# Mutating a minibinder against a DUF222 domain-containing protein

The target is a DUF222 domain-containing protein from Mycobacteriaceae.

Target sequence: MFDGGLPETADLAALSDAELIDAALGWARTENAACARKLAVMAEIFVRRTALPAGDRESWWIDPEAAVVAELAAAQTITRSLASHQAHRGVALRDRLPKVAALFEAGLISEMLVRAIVWRTYLIEDPAVMTAVDAELVERIGVWGGVVDQEDRTGHRRADRTPRSRRVAPRPRRRPKP

Starting binder sequence: DDDDDDDGIELLSIEVRKEEDGREVVTITFDFDDDSITIEIANVAPDDDDEVEIVAYDKDGRVVGRIRRRRR

Predicted structure:
Amino acid sequence: MFDGGLPETADLAALSDAELIDAALGWARTENAACARKLAVMAEIFVRRTALPAGDRESWWIDPEAAVVAELAAAQTITRSLASHQAHRGVALRDRLPKVAALFEAGLISEMLVRAIVWRTYLIEDPAVMTAVDAELVERIGVWGGVVDQEDRTGHRRADRTPRSRRVAPRPRRRPKP
Amino acid sequence: DDDDDDDGIELLSIEVRKEEDGREVVTITFDFDDDSITIEIANVAPDDDDEVEIVAYDKDGRVVGRIRRRRR
Repeated sequence: MFDGGLPETADLAALSDAELIDAALGWARTENAACARKLAVMAEIFVRRTALPAGDRESWWIDPEAAVVAELAAAQTITRSLASHQAHRGVALRDRLPKVAALFEAGLISEMLVRAIVWRTYLIEDPAVMTAVDAELVERIGVWGGVVDQEDRTGHRRADRTPRSRRVAPRPRRRPKP
Repeated sequence: DDDDDDDGIELLSIEVRKEEDGREVVTITFDFDDDSITIEIANVAPDDDDEVEIVAYDKDGRVVGRIRRRRR
């Protein structure tokens, strides 16, 4: 994979199978990192608009939360429900899961995994427990994600034992991506 | 796209419960290929929200790690 750029759609026919796999991984990292940044932007404006003093909120005819969510939904051509979930996910990453957020911004985990983590940790109230959960998730996911798995390049059925699943999650015989 | 629509998510479970004594307990399970590890994180005591205990268990339920950490 070339560090300076990823192949564009028009270039794919000329790539080898190995180059296509590398390109898929590189674009996945880019997608994850972009999503992390988008959610951070959404969290910033959400918090800014919804943290206004009660007096300022009372002088408005519209709910500031609903207004910012509607604007974000329109900008992305998505439903308000989805925009609300994205904004809250961004806030959770910022305030409760900063280590998970850093991994996401680095492109190392997908939005699907982030969504699950945010949802499953929603009920945690104790700040010391939350901090420990954030740290343990990043520690274990980083090893799970294979950031140090150079041994796997010879085959996915290696007998050695690692603290994570096989390099491809979970099988190399997966159906082609949609 | 396959038989298992949340492969990576199914390999990670997170359960949160609150004990009757007020302790908050979080159980995280990672399923690694042919092994698994379960991490339990909880307040050390019901009235102590600064210190947690983290216990790691192997697939057979044996303790393979234990640490206490203060939030400070």

All structures and binding effects described here are computed predictions; none is measured.

## Step 1: p.Glu24Gln and p.Asn43Leu

Binder Glu24, on strand 2, lies against target Ile124, Glu125 and Asp126, hydrogen-bonding to that loop's backbone despite Glu125's like charge. Binder Asn43, on strand 3, grazes target Asp126 and Val129. Which way do these mutations shift affinity?

Prediction: Upward; affinity likely rises, and both are carried forward. Gln24 hydrogen-bonds to the backbone of target Leu123 and Glu125, while Leu43 rests on target Asp126 and Val129. Relieved repulsion and added nonpolar contact may outweigh the packing that binder Ile9 and Leu12 lose as the pose shifts.

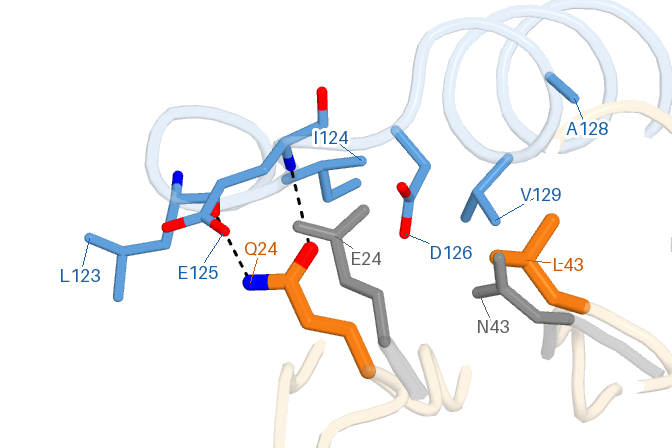
p.Glu24Gln and p.Asn43Leu beside target Glu125, Asp126 and Val129, with old side chains gray, new ones orange and target residues blue. Here and below, any dashes link polar atoms that lie close in one sampled model; some don't hold up in repeat predictions, and the text doesn't count them.

## Step 2: p.Gln24Ile and p.Asp31Gly

On binder strand 2, Gln24 holds the target loop's backbone, while Asp31 has no lasting contact. What is the binding verdict against the best design so far?

Prediction: Very unfavorable, with much weaker binding, so neither is kept. No reliable pose emerges. Isoleucine's side chain cannot hydrogen-bond, and glycine may destabilize the strand; either could be responsible.

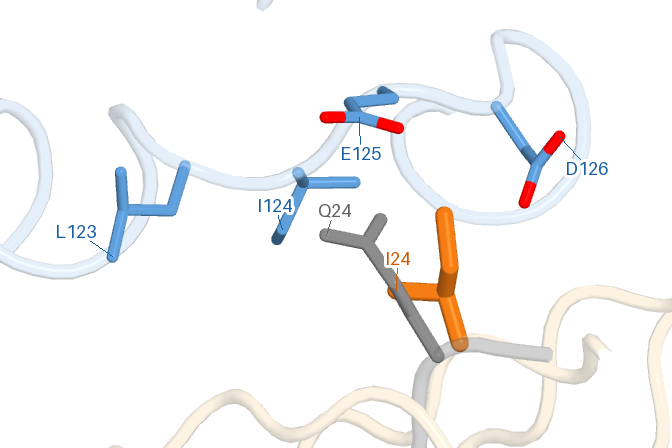
p.Gln24Ile, overlaid on the earlier pose, near target Leu123 to Asp126.

## Step 3: p.Asp3Ser and p.Ile37Tyr

Binder loop residue Asp3 has no steady partner, and Ile37, on strand 3, brushes target Arg140. Does this variant bind less well than the best design so far?

Prediction: No, about as well, and it is set aside. Neither new residue settles on the target, suggesting that these positions contribute little.

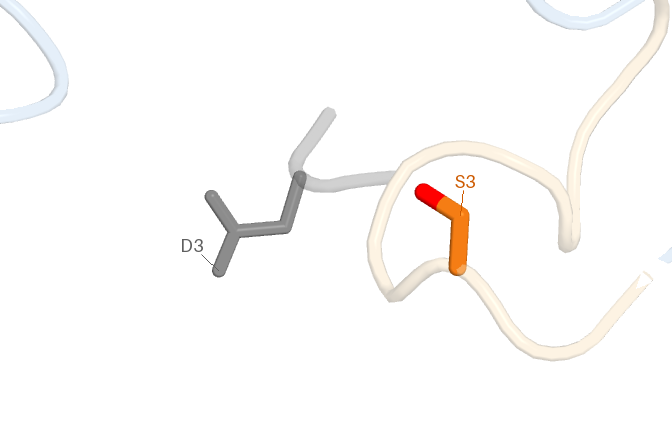
p.Asp3Ser, with the old binder overlaid on the new pose and no target residue nearby.

## Step 4: p.Asp4Ser and p.Ala42Ser

Binder loop residue Asp4 makes no stable contact, and Ala42, on strand 3, just reaches target Val129. Would this variant lose grip?

Prediction: No, its grip should stay about the same, and neither mutation is kept. Ser4 skims target Arg174 and Ser42 skims target Val129, probably too lightly to matter.

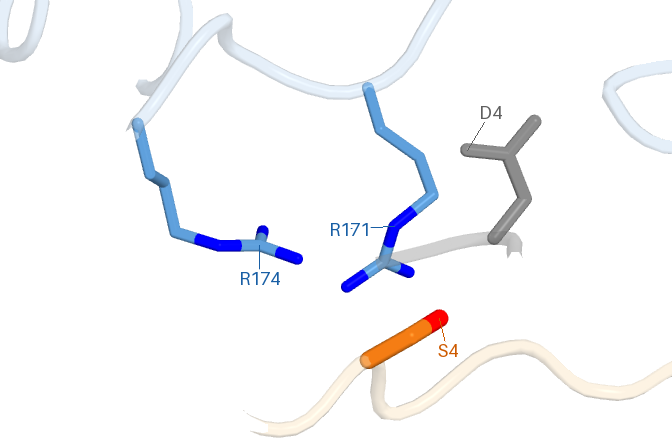
p.Asp4Ser near target Arg171 and Arg174, with the old binder overlaid on the new pose.

## Step 5: p.Glu10Lys and p.Gln24Glu

Binder loop residue Glu10 grazes target Pro172, and Gln24 bonds to the target backbone at Leu123 and Glu125. Is binding tightened or loosened?

Prediction: Loosened, by the look of it, so both are dropped. Lys10 finds no steady partner. Glu24 makes backbone hydrogen bonds but again puts negative charge beside target Glu125. This fits a preference for neutral glutamine, though neither mutation is tested alone.

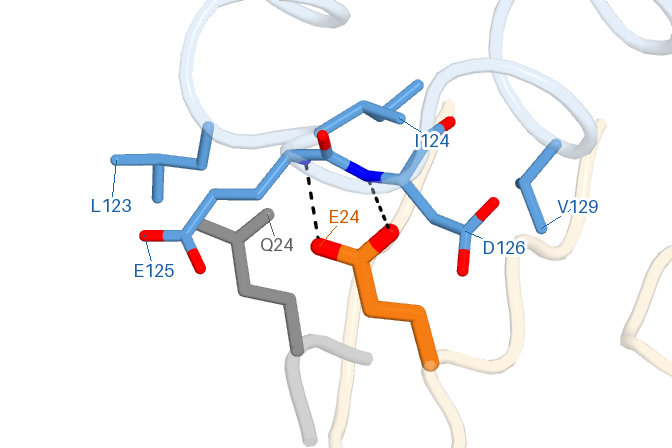
p.Gln24Glu beside target Ile124, Glu125 and Asp126.

## Step 6: p.Phe30Ile and p.Ile54Glu

Binder Phe30, on strand 2, covers target Leu137 and Arg140, while Ile54, on strand 4, leans on target Glu136. What happens to binding?

Prediction: It probably deteriorates, and both are discarded. Ile30 meets target Arg140 and Trp144 but leaves Leu137, and Glu54 sits near target Glu136. Repulsion or the lost aromatic ring may cost more than binder Ile9 and Leu12 regain in packing.

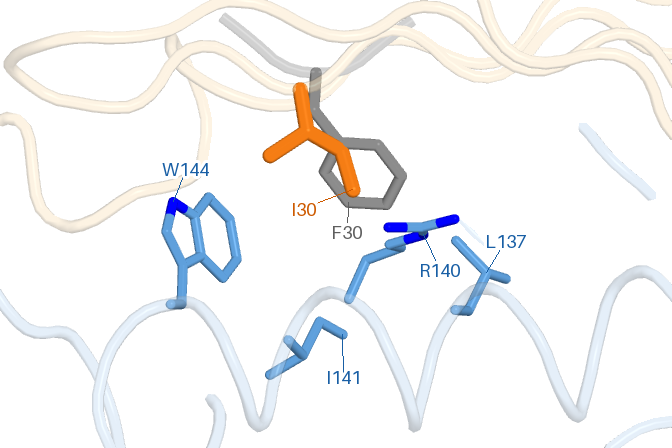
p.Phe30Ile among target Leu137, Arg140, Ile141 and Trp144.

## Step 7: p.Asp50Glu and p.Val52Leu

Binder loop residue Asp50 brushes target Ala128, and Val52, on strand 4, sits against target Ala128 and Val129. In which direction does affinity move?

Prediction: Sharply downward, and neither is kept. Glu50 has no lasting contact, and Leu52 retains valine's partners in a shifted pose. The contacts do not explain so large a drop.

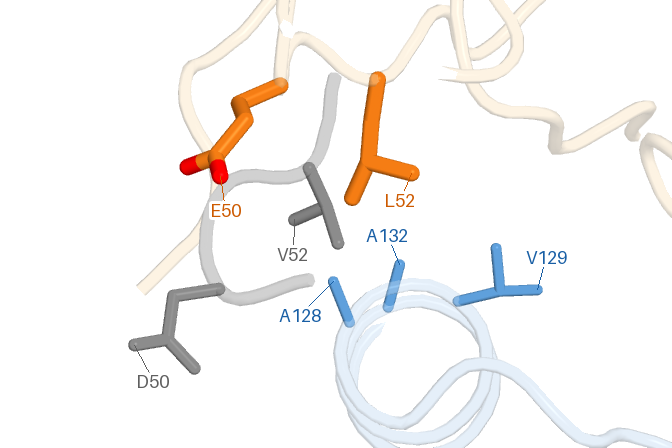
p.Val52Leu and p.Asp50Glu near target Ala128, Val129 and Ala132.

## Step 8: p.Asp2Tyr and p.Ile41Lys

Binder loop residue Asp2 grazes target Arg157. Binder Ile41, on strand 3, nestles against Ala132, Val133 and Glu136 of a target helix. What is the verdict on binding?

Prediction: Strongly unfavorable, with far weaker binding, so both are dropped. The variant cannot be placed confidently. A plausible cause is the cost of burying lysine's charge on a largely nonpolar patch.

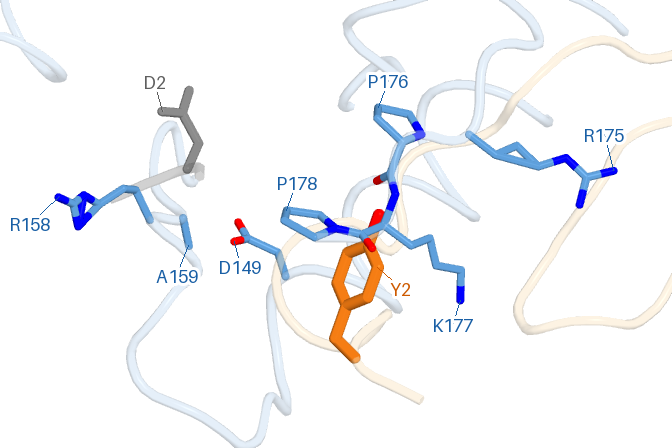
p.Asp2Tyr, overlaid on the earlier pose, near target Arg158, Arg175 and Pro176.

## Step 9: p.Asp33Ile and p.Ala56Glu

Binder loop residue Asp33 lacks a stable contact, and Ala56, on strand 4, only just reaches target Arg140. Does this variant bind less well than the best design so far?

Prediction: No, it should bind better, and both mutations are carried forward. Glu56 forms a salt bridge with target Arg140, and Ile33 brushes target Arg161, Arg164 and Ser165. In the shifted pose, binder Leu12 gains packing against target Ile117 and Leu137. The charge pairing is a likely contributor, but its effect is not isolated.

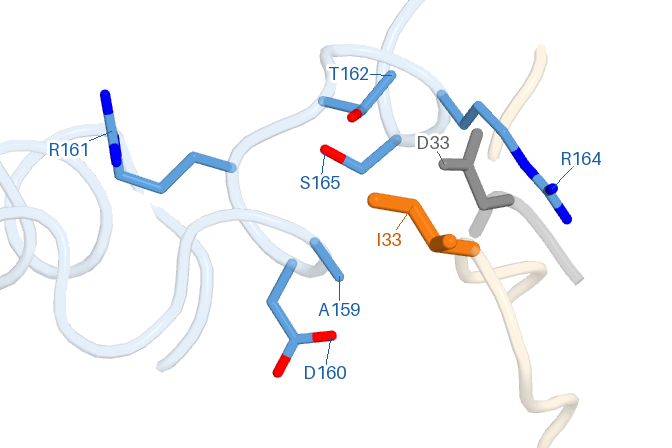
p.Asp33Ile near target Arg161, Arg164 and Ser165, with the old binder overlaid on the new pose.

## Step 10: p.Asp34Lys and p.Ile41Val

Binder loop residue Asp34 skims target Arg164, and Ile41 contacts target Ala132, Val133 and Glu136. Would these mutations cost the binder grip?

Prediction: Yes, its grip is expected to loosen, and neither is kept. Lys34 has no steady partner, while Val41 touches target Val129 and Val133, giving up Ala132 and Glu136. Valine may fill the site less well, or nearby target arginines may repel the lysine.

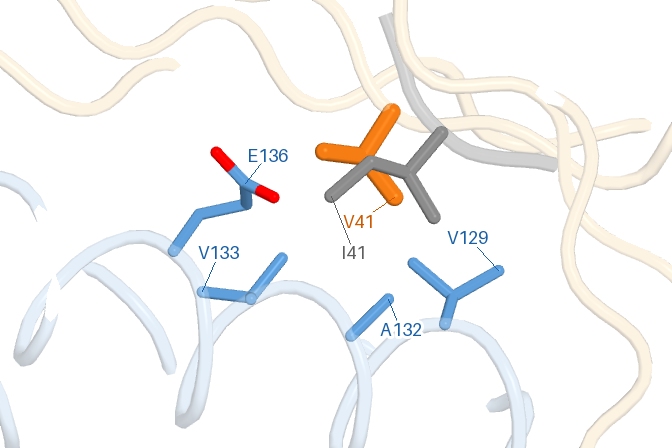
p.Ile41Val facing target Val129, Ala132, Val133 and Glu136.

## Step 11: p.Asp5Lys and p.Leu12Ile

Binder loop residue Asp5 grazes target Arg175. Binder Leu12, on strand 1, rests on target Ile117 and Leu137, with a backbone hydrogen bond to Arg120. Does binding tighten or loosen?

Prediction: Seemingly neither, and the best design so far stands. Lys5 holds no contact. Ile12 keeps the hydrogen bond and moves onto target Leu113 and Ile141, apparently an even exchange of hydrophobic partners.

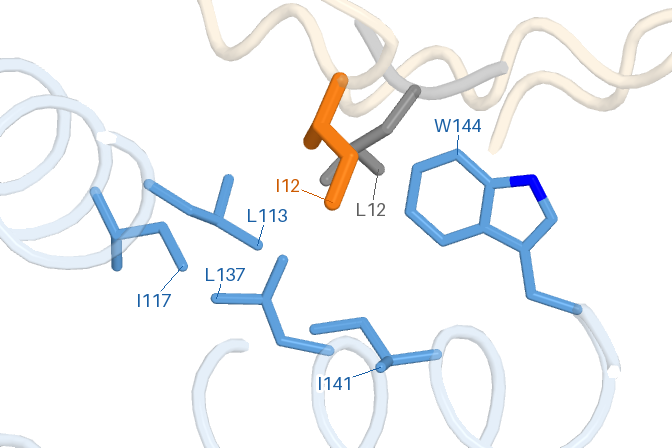
p.Leu12Ile among target Leu113, Ile117, Leu137 and Ile141.

## Step 12: p.Asp1Ser and p.Phe32Gln

Asp1, at the binder's tip, has no lasting contact, while Phe32, on strand 2, lies against target Trp144. How does binding respond?

Prediction: It probably worsens, so both are discarded. The binder adopts a different pose, with neither new residue steadily engaged. Loss of the aromatic pairing is the likelier cause.

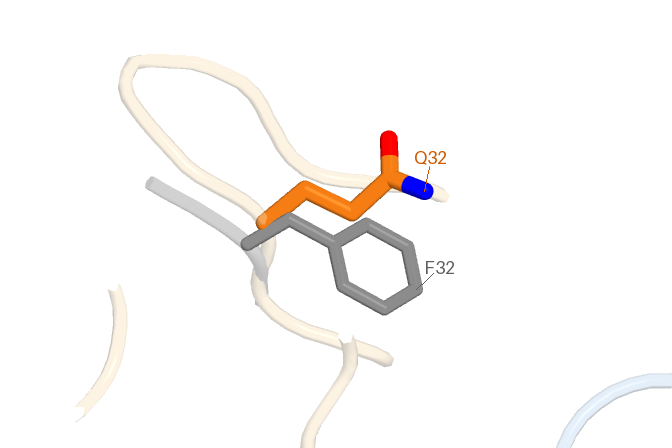
p.Phe32Gln, with the old binder overlaid on the new pose and no target residue in range.

## Step 13: p.Val16Glu and p.Glu56Gly

Binder Val16, on strand 1, touches target Ile124, and Glu56 pairs with target Arg140. Which way does affinity go?

Prediction: Steeply downward, and neither is kept. No dependable pose is found. Charge beside a hydrophobic residue, the missing salt bridge and glycine within a strand could all contribute.

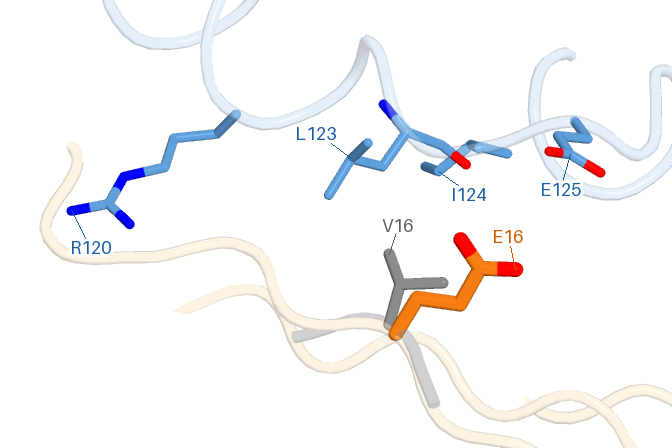
p.Val16Glu near target Arg120, Leu123, Ile124 and Glu125.

## Step 14: p.Ile39Trp and p.Arg71Phe

Binder Ile39, on strand 3, leans on target Arg140, and binder loop residue Arg71 lies along target Pro127 and Ala128. What is the binding verdict?

Prediction: Unfavorable, with weaker binding, so both are dropped. Trp39 still meets target Arg140, and Phe71 covers target Ala128, Thr131 and Ala132. Both remain engaged, so the contacts leave the loss unexplained.

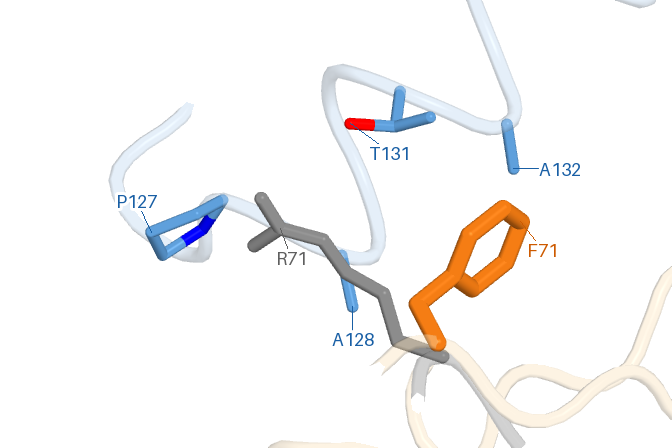
p.Arg71Phe beside target Pro127, Ala128, Thr131 and Ala132.

## Step 15: p.Glu10Asp and p.Ile41Lys

Binder Glu10 now rests against target Arg166, and Ile41 against target Ala132, Val133 and Glu136. Does this variant bind less well than the best design so far?

Prediction: Yes, far less well, and neither is kept. Asp10 loses the contact, and Lys41 leaves the helix for a salt bridge with target Asp126, while binder Leu43 loses its packing. Together with step 8, this suggests that lysine cannot replace the nonpolar contact at position 41.

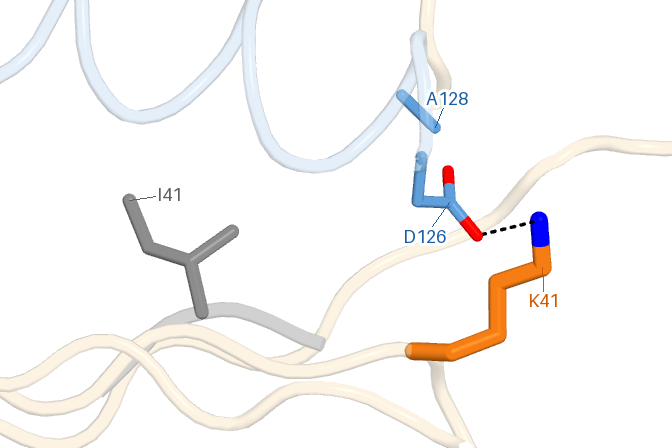
p.Ile41Lys near target Asp126 and Ala128, with the old binder overlaid on the new pose.

## What this target wants from a binder

The best design overall comes from step 9 and carries p.Glu24Gln, p.Asp33Ile, p.Asn43Leu and p.Ala56Glu. It is predicted to bind far better than the starting design, through a confidently modelled interface.

Final binder sequence: DDDDDDDGIELLSIEVRKEEDGRQVVTITFDFIDDSITIEIALVAPDDDDEVEIVEYDKDGRVVGRIRRRRR

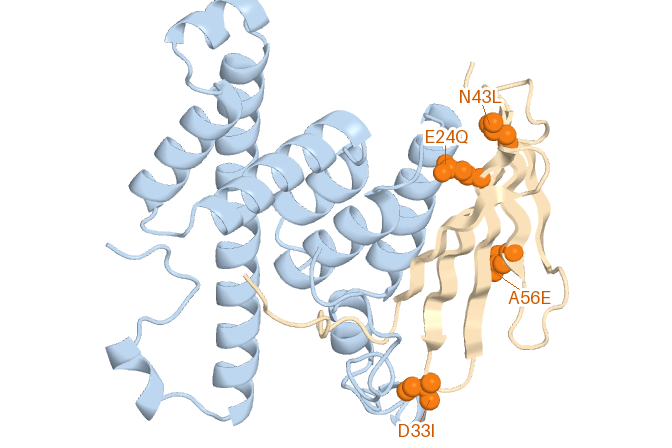
The final complex, with the target pale blue, the binder pale orange and side chains that differ from the start as orange spheres.

The predictions favor a largely hydrophobic sheet laid across the target's helices. Binder Leu12, Ile14, Val16, Val26 and Ile28 cover target Ile117, Ile124, Val133 and Leu137, while binder Ile41, Leu43, Val52 and Ile54 follow the target from Asp126 to Glu136. Around this core, they favor an aromatic residue at binder position 32 against target Trp144, a neutral hydrogen-bonding one at 24 beside target Glu125, and an acidic one at 56 facing target Arg140.

They disfavor charge at binder positions 16, 41 and 54, smaller side chains at 30 and 41, larger ones at 39 and 52, and glycine substitutions in the strands. Because the mutations come in pairs, each of these preferences remains an inference.